Client: The target is an Fe-S metabolism associated domain-containing protein from bacteria: MSKIEKWRDEFSFLEGNDRLMYIIDLAKNKTSLPVELRTEDRLVKGCMSQIWIDVGLVEDIVRVYYDSDAMITKGITSVICDCFSDISLSEALAITRDDLNQLGIKELLTAQRRNGLSSLIGNIQTRLQRL

The starting nanobody, numbered sequentially along its chain, is: QVQLQESGGGLVQPGGSLRLSCAASGSSFTVITMGWYRQDPGKGRELVALILSFGLTKYAGSVKGRFTISRDNAKNTVYLEMSSLKPEDTAVYYCNALLMLSEDEAKEFWGQGTQVTVSS

Consultant: Every structure and outcome here is predicted, with no binding measurements behind it.

Client: The first mutant pairs Leu56Ile in the nanobody's CDR2 with Ala106Ser in CDR3. The starting design has no reliable docking position, so neither residue has an assignable partner. Does the mutant bind more or less avidly?

Consultant: Less avidly, the prediction says. Its placement is also uncertain, so contacts offer no explanation. The starting design remains the current lead.

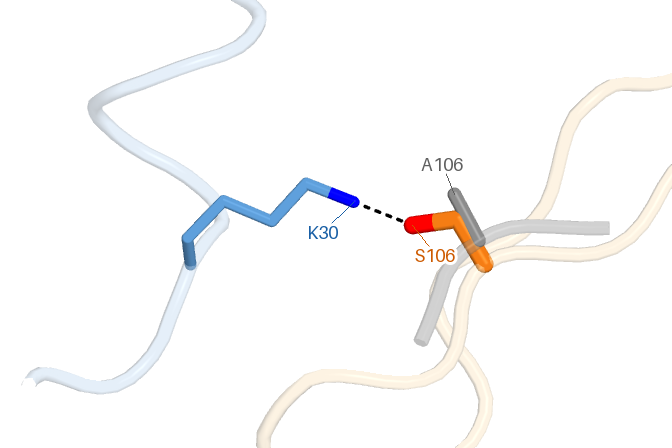
Ala106Ser near the target's Lys30, with the old binder overlaid on the new pose; old side chains are gray, new ones orange and target residues blue. In every panel, a dashed line is a polar contact in that particular model; some don't hold up in repeat predictions, and the text doesn't count them.

Client: Would Asp104Thr, at another unplaced CDR3 residue, make the binder better?

Consultant: Probably not; it looks worse. The mutation removes a negative charge, but without a dependable pose I cannot tie that to a partner.

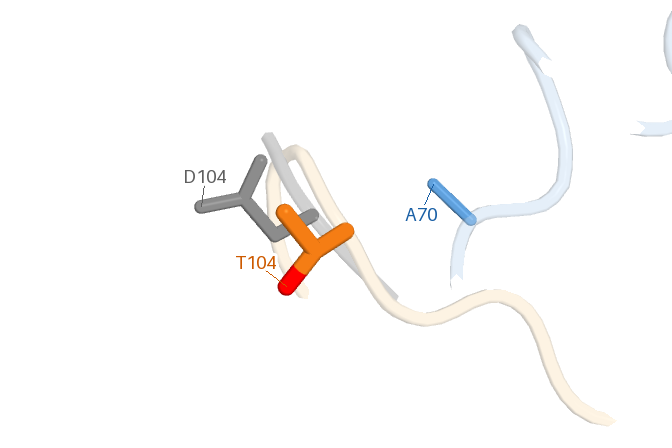
Asp104Thr near the target's Ala70, with the old binder overlaid on the new pose.

Client: Neither Phe54 in CDR2 nor Leu98 in CDR3 has established contacts. After Phe54Tyr and Leu98Asn, how well does the nanobody bind?

Consultant: Probably less well than before. Both positions become more polar, and no convincing binding mode emerges to show which matters.

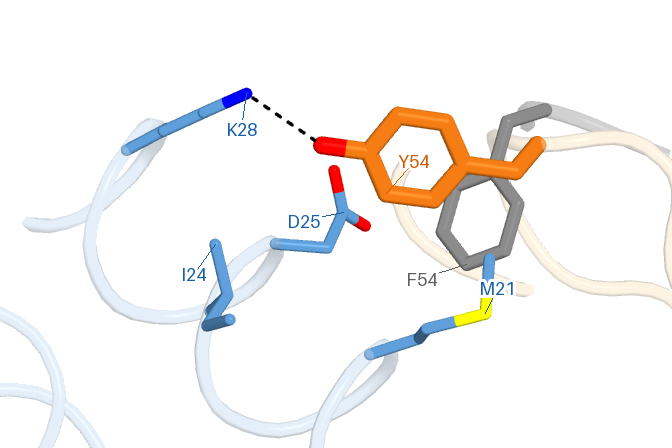
Phe54Tyr with the target's Met21, Ile24, Asp25 and Lys28, the old binder overlaid on the new pose.

Client: Take Leu56Ile alone, still with no known partner for the leucine. Is binding more or less avid?

Consultant: Less avid, as modelled, and the pose stays unresolved. Moving the side chain's branch closer to the backbone is unfavorable by itself, so the first mutant need not reflect any harm from Ala106Ser.

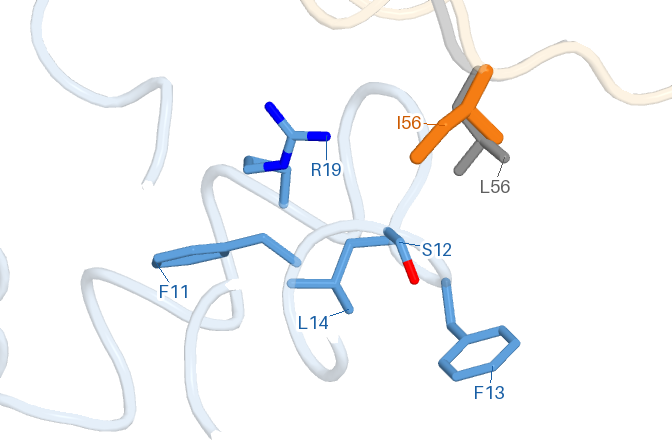
Leu56Ile beside the target's Phe11, Ser12, Phe13, Leu14 and Arg19, the old binder overlaid on the new pose.

Client: In CDR1, the contacts of Val31 and Ile32 are undefined. Would Val31Met with Ile32Phe improve things?

Consultant: Probably not; the pair looks worse. These larger hydrophobic side chains bring no trustworthy interface, leaving the cause unclear.

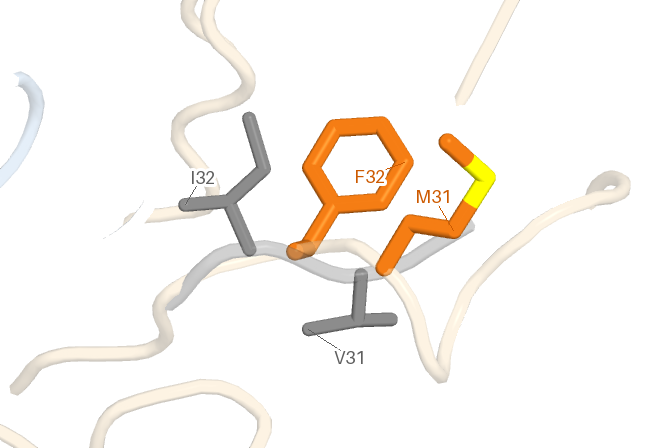
Val31Met and Ile32Phe, the old binder overlaid on the new pose, with no target residue close enough to draw.

Client: How is binding after Ile32Thr in CDR1 and Ser53Gly in CDR2, where neither original residue can be placed against the target?

Consultant: Probably weaker than before. Threonine adds polarity and glycine allows more backbone freedom, but the docking is too uncertain to implicate either.

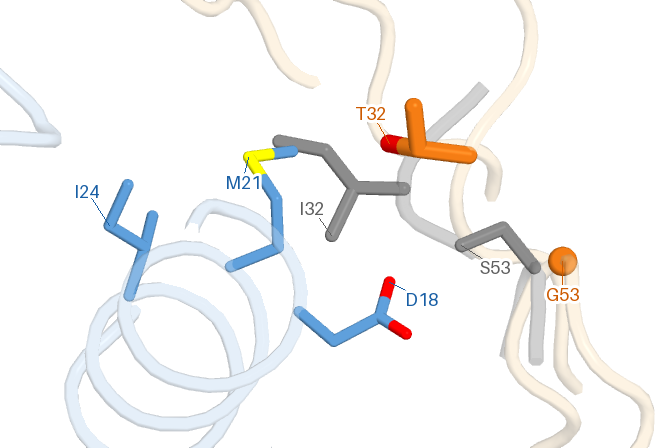
Ile32Thr and Ser53Gly with the target's Asp18, Met21 and Ile24.

Client: Leu50 in CDR2 and Leu98 in CDR3 likewise lack identifiable partners. Does Leu50Met with Leu98Trp bind more or less avidly than the current lead?

Consultant: Less avidly, by prediction. A flexible methionine and a bulky tryptophan leave the orientation unsettled, with no contacts to explain the decline.

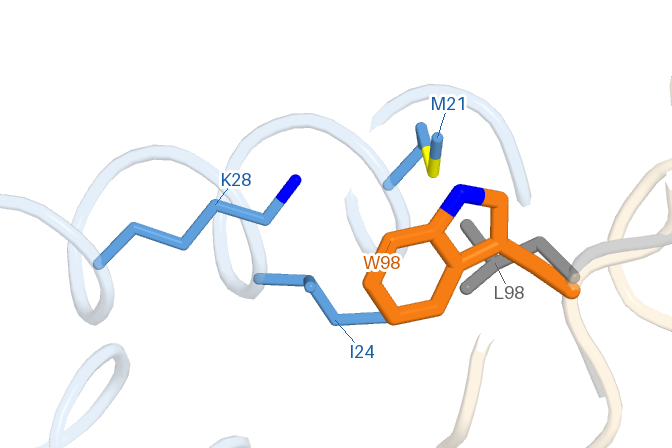
Leu98Trp near the target's Met21, Ile24 and Lys28, the old binder overlaid on the new pose.

Client: Would Ala106Leu help, given that this CDR3 alanine has no defined contact?

Consultant: Probably not; it looks worse. The extra hydrophobic bulk yields no credible pose, and the starting design stays the current lead.

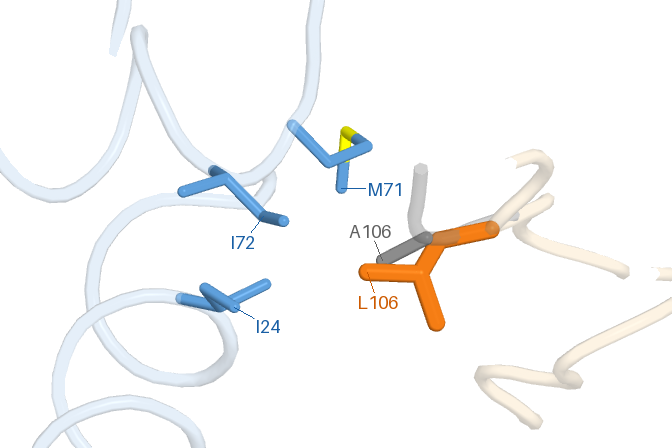
Ala106Leu with the target's Ile24, Met71 and Ile72.

Client: Thr33 in CDR1 has no assignable partner either. After Thr33Ser, how well does the nanobody bind?

Consultant: Probably far better than before, and this becomes the current lead. A defined pose appears, with Ser33 hydrogen bonding to the target's helical residues Asp25 and Lys28. Serine keeps threonine's hydroxyl but lacks its methyl group, which may let the hydroxyl approach both charged partners without crowding.

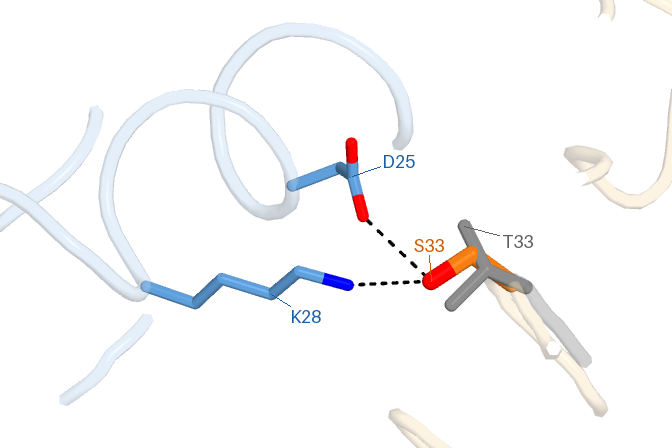
Thr33Ser with the target's Asp25 and Lys28.

Client: In that lead, Ser53 in CDR2 grazes the target's Met21, and Glu103 in CDR3 makes a backbone hydrogen bond with the target's Arg113. Is a mutant with Ser53Leu and Glu103Trp more or less avid?

Consultant: Much less avid, in the prediction. The nanobody no longer docks convincingly. Either enlarged side chain might obstruct the fit, but their effects cannot be separated.

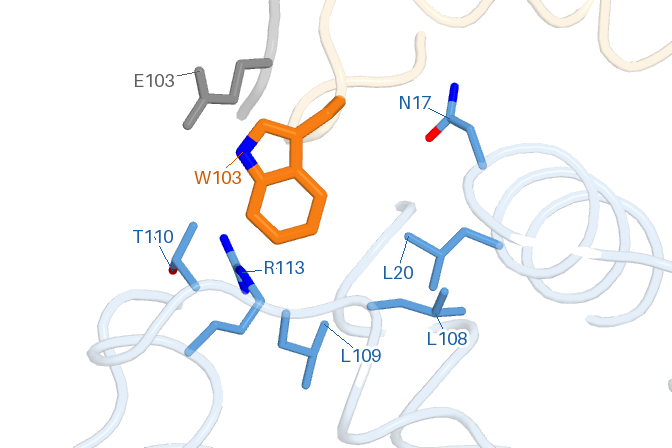
Glu103Trp with the target's Asn17, Leu20, Leu108, Leu109, Thr110 and Arg113.

Client: In CDR2, Leu52 rests against the target's Tyr22 and Asp25, while Phe54 covers its Leu14, Asp18 and Tyr22. Would Leu52Tyr with Phe54Ala be an improvement?

Consultant: Probably not; it looks worse. Tyr52 keeps both partners and adds a hydrogen bond to Asp25, but Ala54 reaches only Asp18. The nanobody also loses Ile32's packing on the target's Ile24, Ser33's bond to Lys28 and Lys58's salt bridge to Asp25. One new hydrogen bond seemingly cannot offset these losses, though neither mutation is isolated.

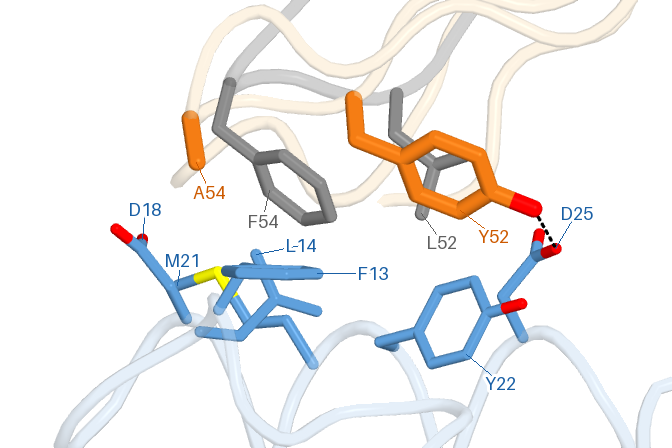
Leu52Tyr and Phe54Ala with the target's Phe13, Leu14, Asp18, Met21, Tyr22 and Asp25.

Client: Ser53 lightly touches the target's Met21, and nearby Leu56 leans on the target's Tyr22. How is binding after Ser53Leu with Leu56Met?

Consultant: Probably far weaker, with no reliable pose left. Both mutants containing Ser53Leu fare this way, suggesting that leucine crowds the CDR2 turn. Each carries a second mutation, however, so that remains a suspicion.

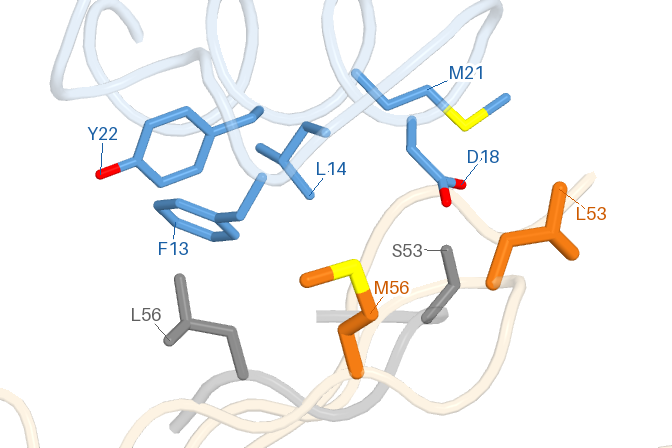
Ser53Leu and Leu56Met with the target's Phe13, Leu14, Asp18, Met21 and Tyr22.

Client: In CDR3, Leu98 nestles against the target's Ile24, Asp25 and Lys28, and Ala106 against its Ile72. Does Leu98Met with Ala106Gly bind more or less avidly?

Consultant: Far less avidly, as computed, and the docking becomes indeterminate. Methionine replaces a branched side chain with a floppier one, while glycine removes a methyl group and can loosen the loop. Either could undermine this hydrophobic patch.

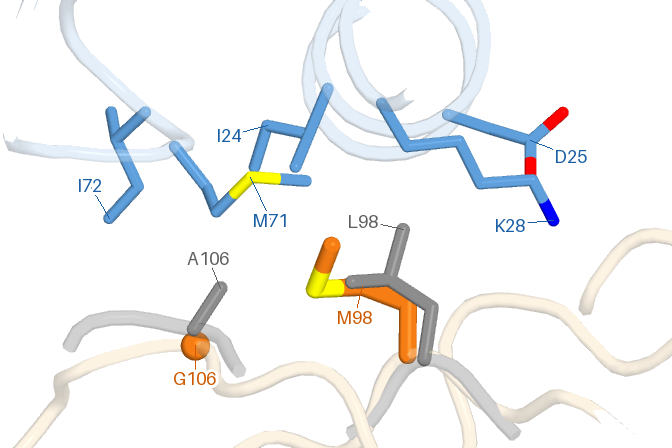
Leu98Met and Ala106Gly, overlaid on the earlier design's pose, with the target's Ile24, Asp25, Lys28, Met71 and Ile72.

Client: Val31 in CDR1 just brushes the target's Met21, and Lys58 in CDR2 forms a salt bridge with the target's Asp25. Would Val31Ser with Lys58Arg make a better binder?

Consultant: Probably not; it looks worse. Ser31 has no persistent contact. Arg58 pairs with the target's Glu10 instead, and both packs against and hydrogen bonds to its Tyr22. Meanwhile, Ser33 loses its bond to the target's Lys28. The new contacts may come at the expense of the central fit, although Val31Ser could also contribute.

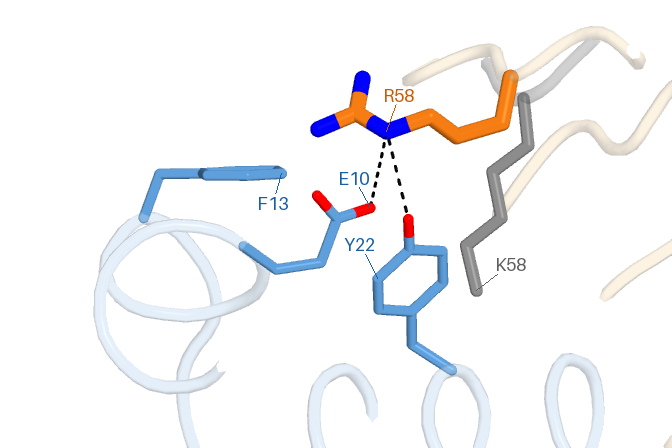
Lys58Arg with the target's Glu10, Phe13 and Tyr22, the old binder overlaid on the new pose.

Client: Ile32 in CDR1 contacts the target's Met21 and Ile24, and Met100 in CDR3 contacts its Ile72. After Ile32Val and Met100Tyr, how well does the nanobody bind?

Consultant: Probably less well than before. The shorter Val32 keeps Met21 but loses Ile24, while Tyr100 spans Met21, Ile24 and Ile72. The ring's wider reach may be a poor substitute for isoleucine's fit, but the contacts alone do not settle it.

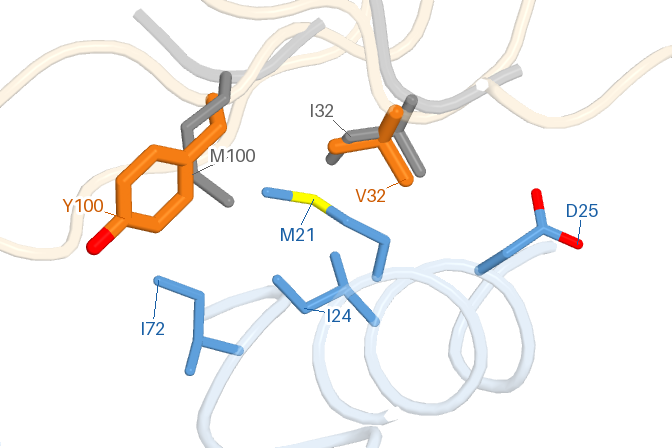
Ile32Val and Met100Tyr with the target's Met21, Ile24, Asp25 and Ile72.

Client: Leu52 lies against the target's Tyr22 and Asp25, and Glu103 has its backbone hydrogen bond with the target's Arg113. Is Leu52Phe with Glu103Leu more or less avid than the current lead?

Consultant: More avid, by prediction, so both mutations join Thr33Ser in the current lead. Phe52 retains both partners, while Leu103 only skims the target's Ile72 and Arg113. The nanobody's Phe54 shifts from Tyr22 to Met21, and its Lys58 gives up the Asp25 salt bridge to lie against Tyr22. A broad aromatic face plausibly fits this helix better, but the gain belongs to the pair.

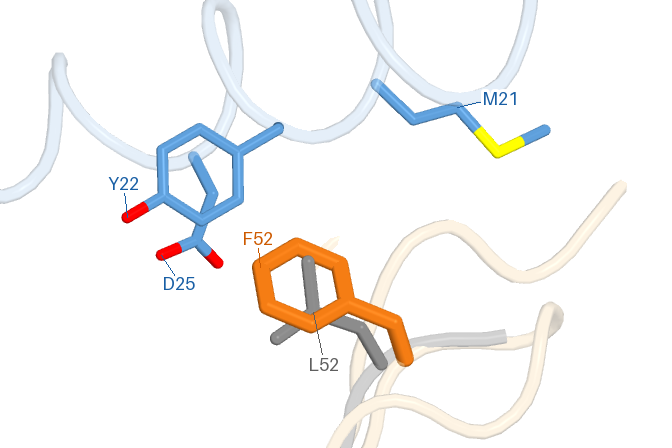
Leu52Phe with the target's Met21, Tyr22 and Asp25.

Client: With Phe52 now seated on the target's Tyr22 and Asp25, would Phe52Asn improve the binder?

Consultant: Probably not; it looks far worse. Asn52 hydrogen bonds to Asp25 but loses the packing, and the nanobody's Leu56 and Lys58 also leave the target's Tyr22. Phe54 moves back from Met21 to Tyr22, while the nanobody's Thr30 and Ile32 pick up Met21 and Asp25, respectively. This single mutation suggests that position 52 needs nonpolar bulk to organize its neighbors, which a hydrogen bond cannot replace.

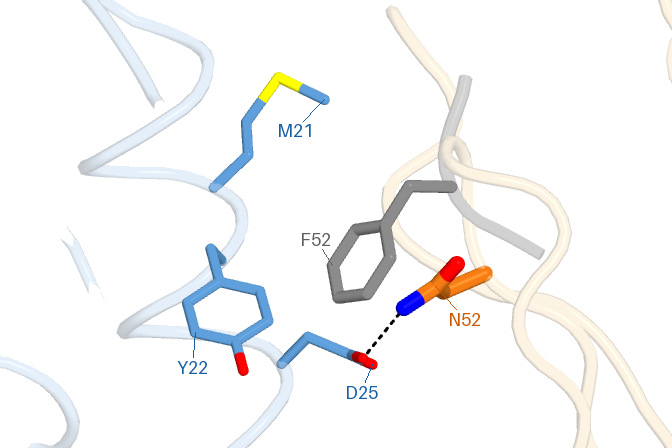
Phe52Asn with the target's Met21, Tyr22 and Asp25.

Client: Phe54 sits on the target's Leu14, Asp18 and Met21, and Asp104 forms a salt bridge with the target's Arg113. How is binding after Phe54Arg with Asp104His?

Consultant: Probably far weaker, and no dependable pose survives. Arginine puts a charge on a partly hydrophobic patch, despite the nearby Asp18, and histidine lacks the negative charge that pairs with Arg113. Either could account for the drop.

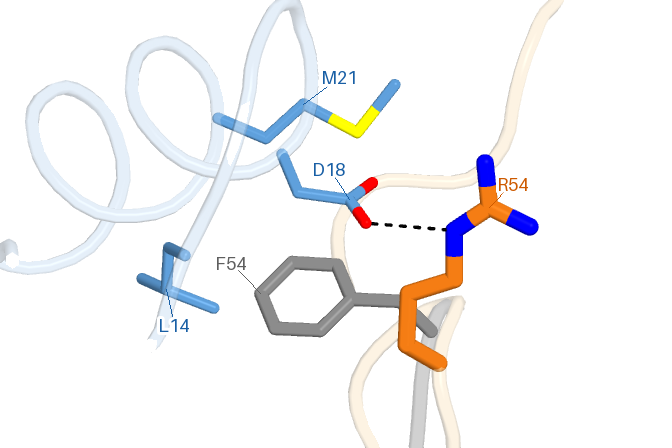
Phe54Arg with the target's Leu14, Asp18 and Met21.

Client: Which design comes out best overall?

Consultant: The one carrying Thr33Ser, Leu52Phe and Glu103Leu. It is predicted to bind far better than the starting nanobody, with moderate confidence in its interface.

Its sequence is: QVQLQESGGGLVQPGGSLRLSCAASGSSFTVISMGWYRQDPGKGRELVALIFSFGLTKYAGSVKGRFTISRDNAKNTVYLEMSSLKPEDTAVYYCNALLMLSLDEAKEFWGQGTQVTVSS

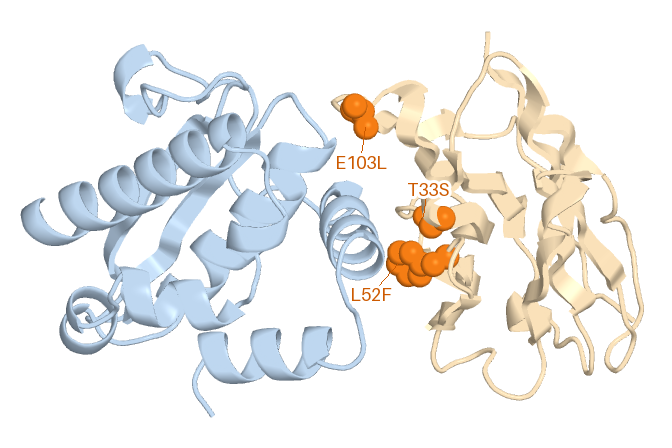
The whole final complex, with the target pale blue, the binder pale orange and side chains that differ from the start as orange spheres.

Client: What does this target want from a binder?

Consultant: The predictions favor hydrophobic packing along the target's helix from Asp18 to Lys28, with a few well-placed polar groups. The clearest preferences are a small hydroxyl side chain at nanobody position 33, bonding to the target's Asp25 and Lys28, and a large nonpolar one at 52, against its Tyr22 and Asp25.

The supporting roles are less certain, since they come from the modelled pose and mostly from paired mutations. In CDR2, the predictions favor Phe54 over the target's Leu14, Asp18 and Met21, Leu56 against its Phe13 and Tyr22, and Lys58 alongside Tyr22. In CDR1, Ile32 covers the target's Met21 and Ile24. In CDR3, Leu98 packs among the target's Ile24, Asp25, Lys28 and Met71, and Met100 meets its Ile72. The nanobody's Asn96 hydrogen bonds to the target's Lys28, Glu108 rests against that same lysine, and an acidic residue at 104 pairs with the target's Arg113.

The predictions argue against a methyl branch at 33 or a small polar residue at 52 and, more tentatively, against bulk at 53 or replacing the ring at 54. Above all, they discourage trading a fitted hydrophobic contact for an extra hydrogen bond.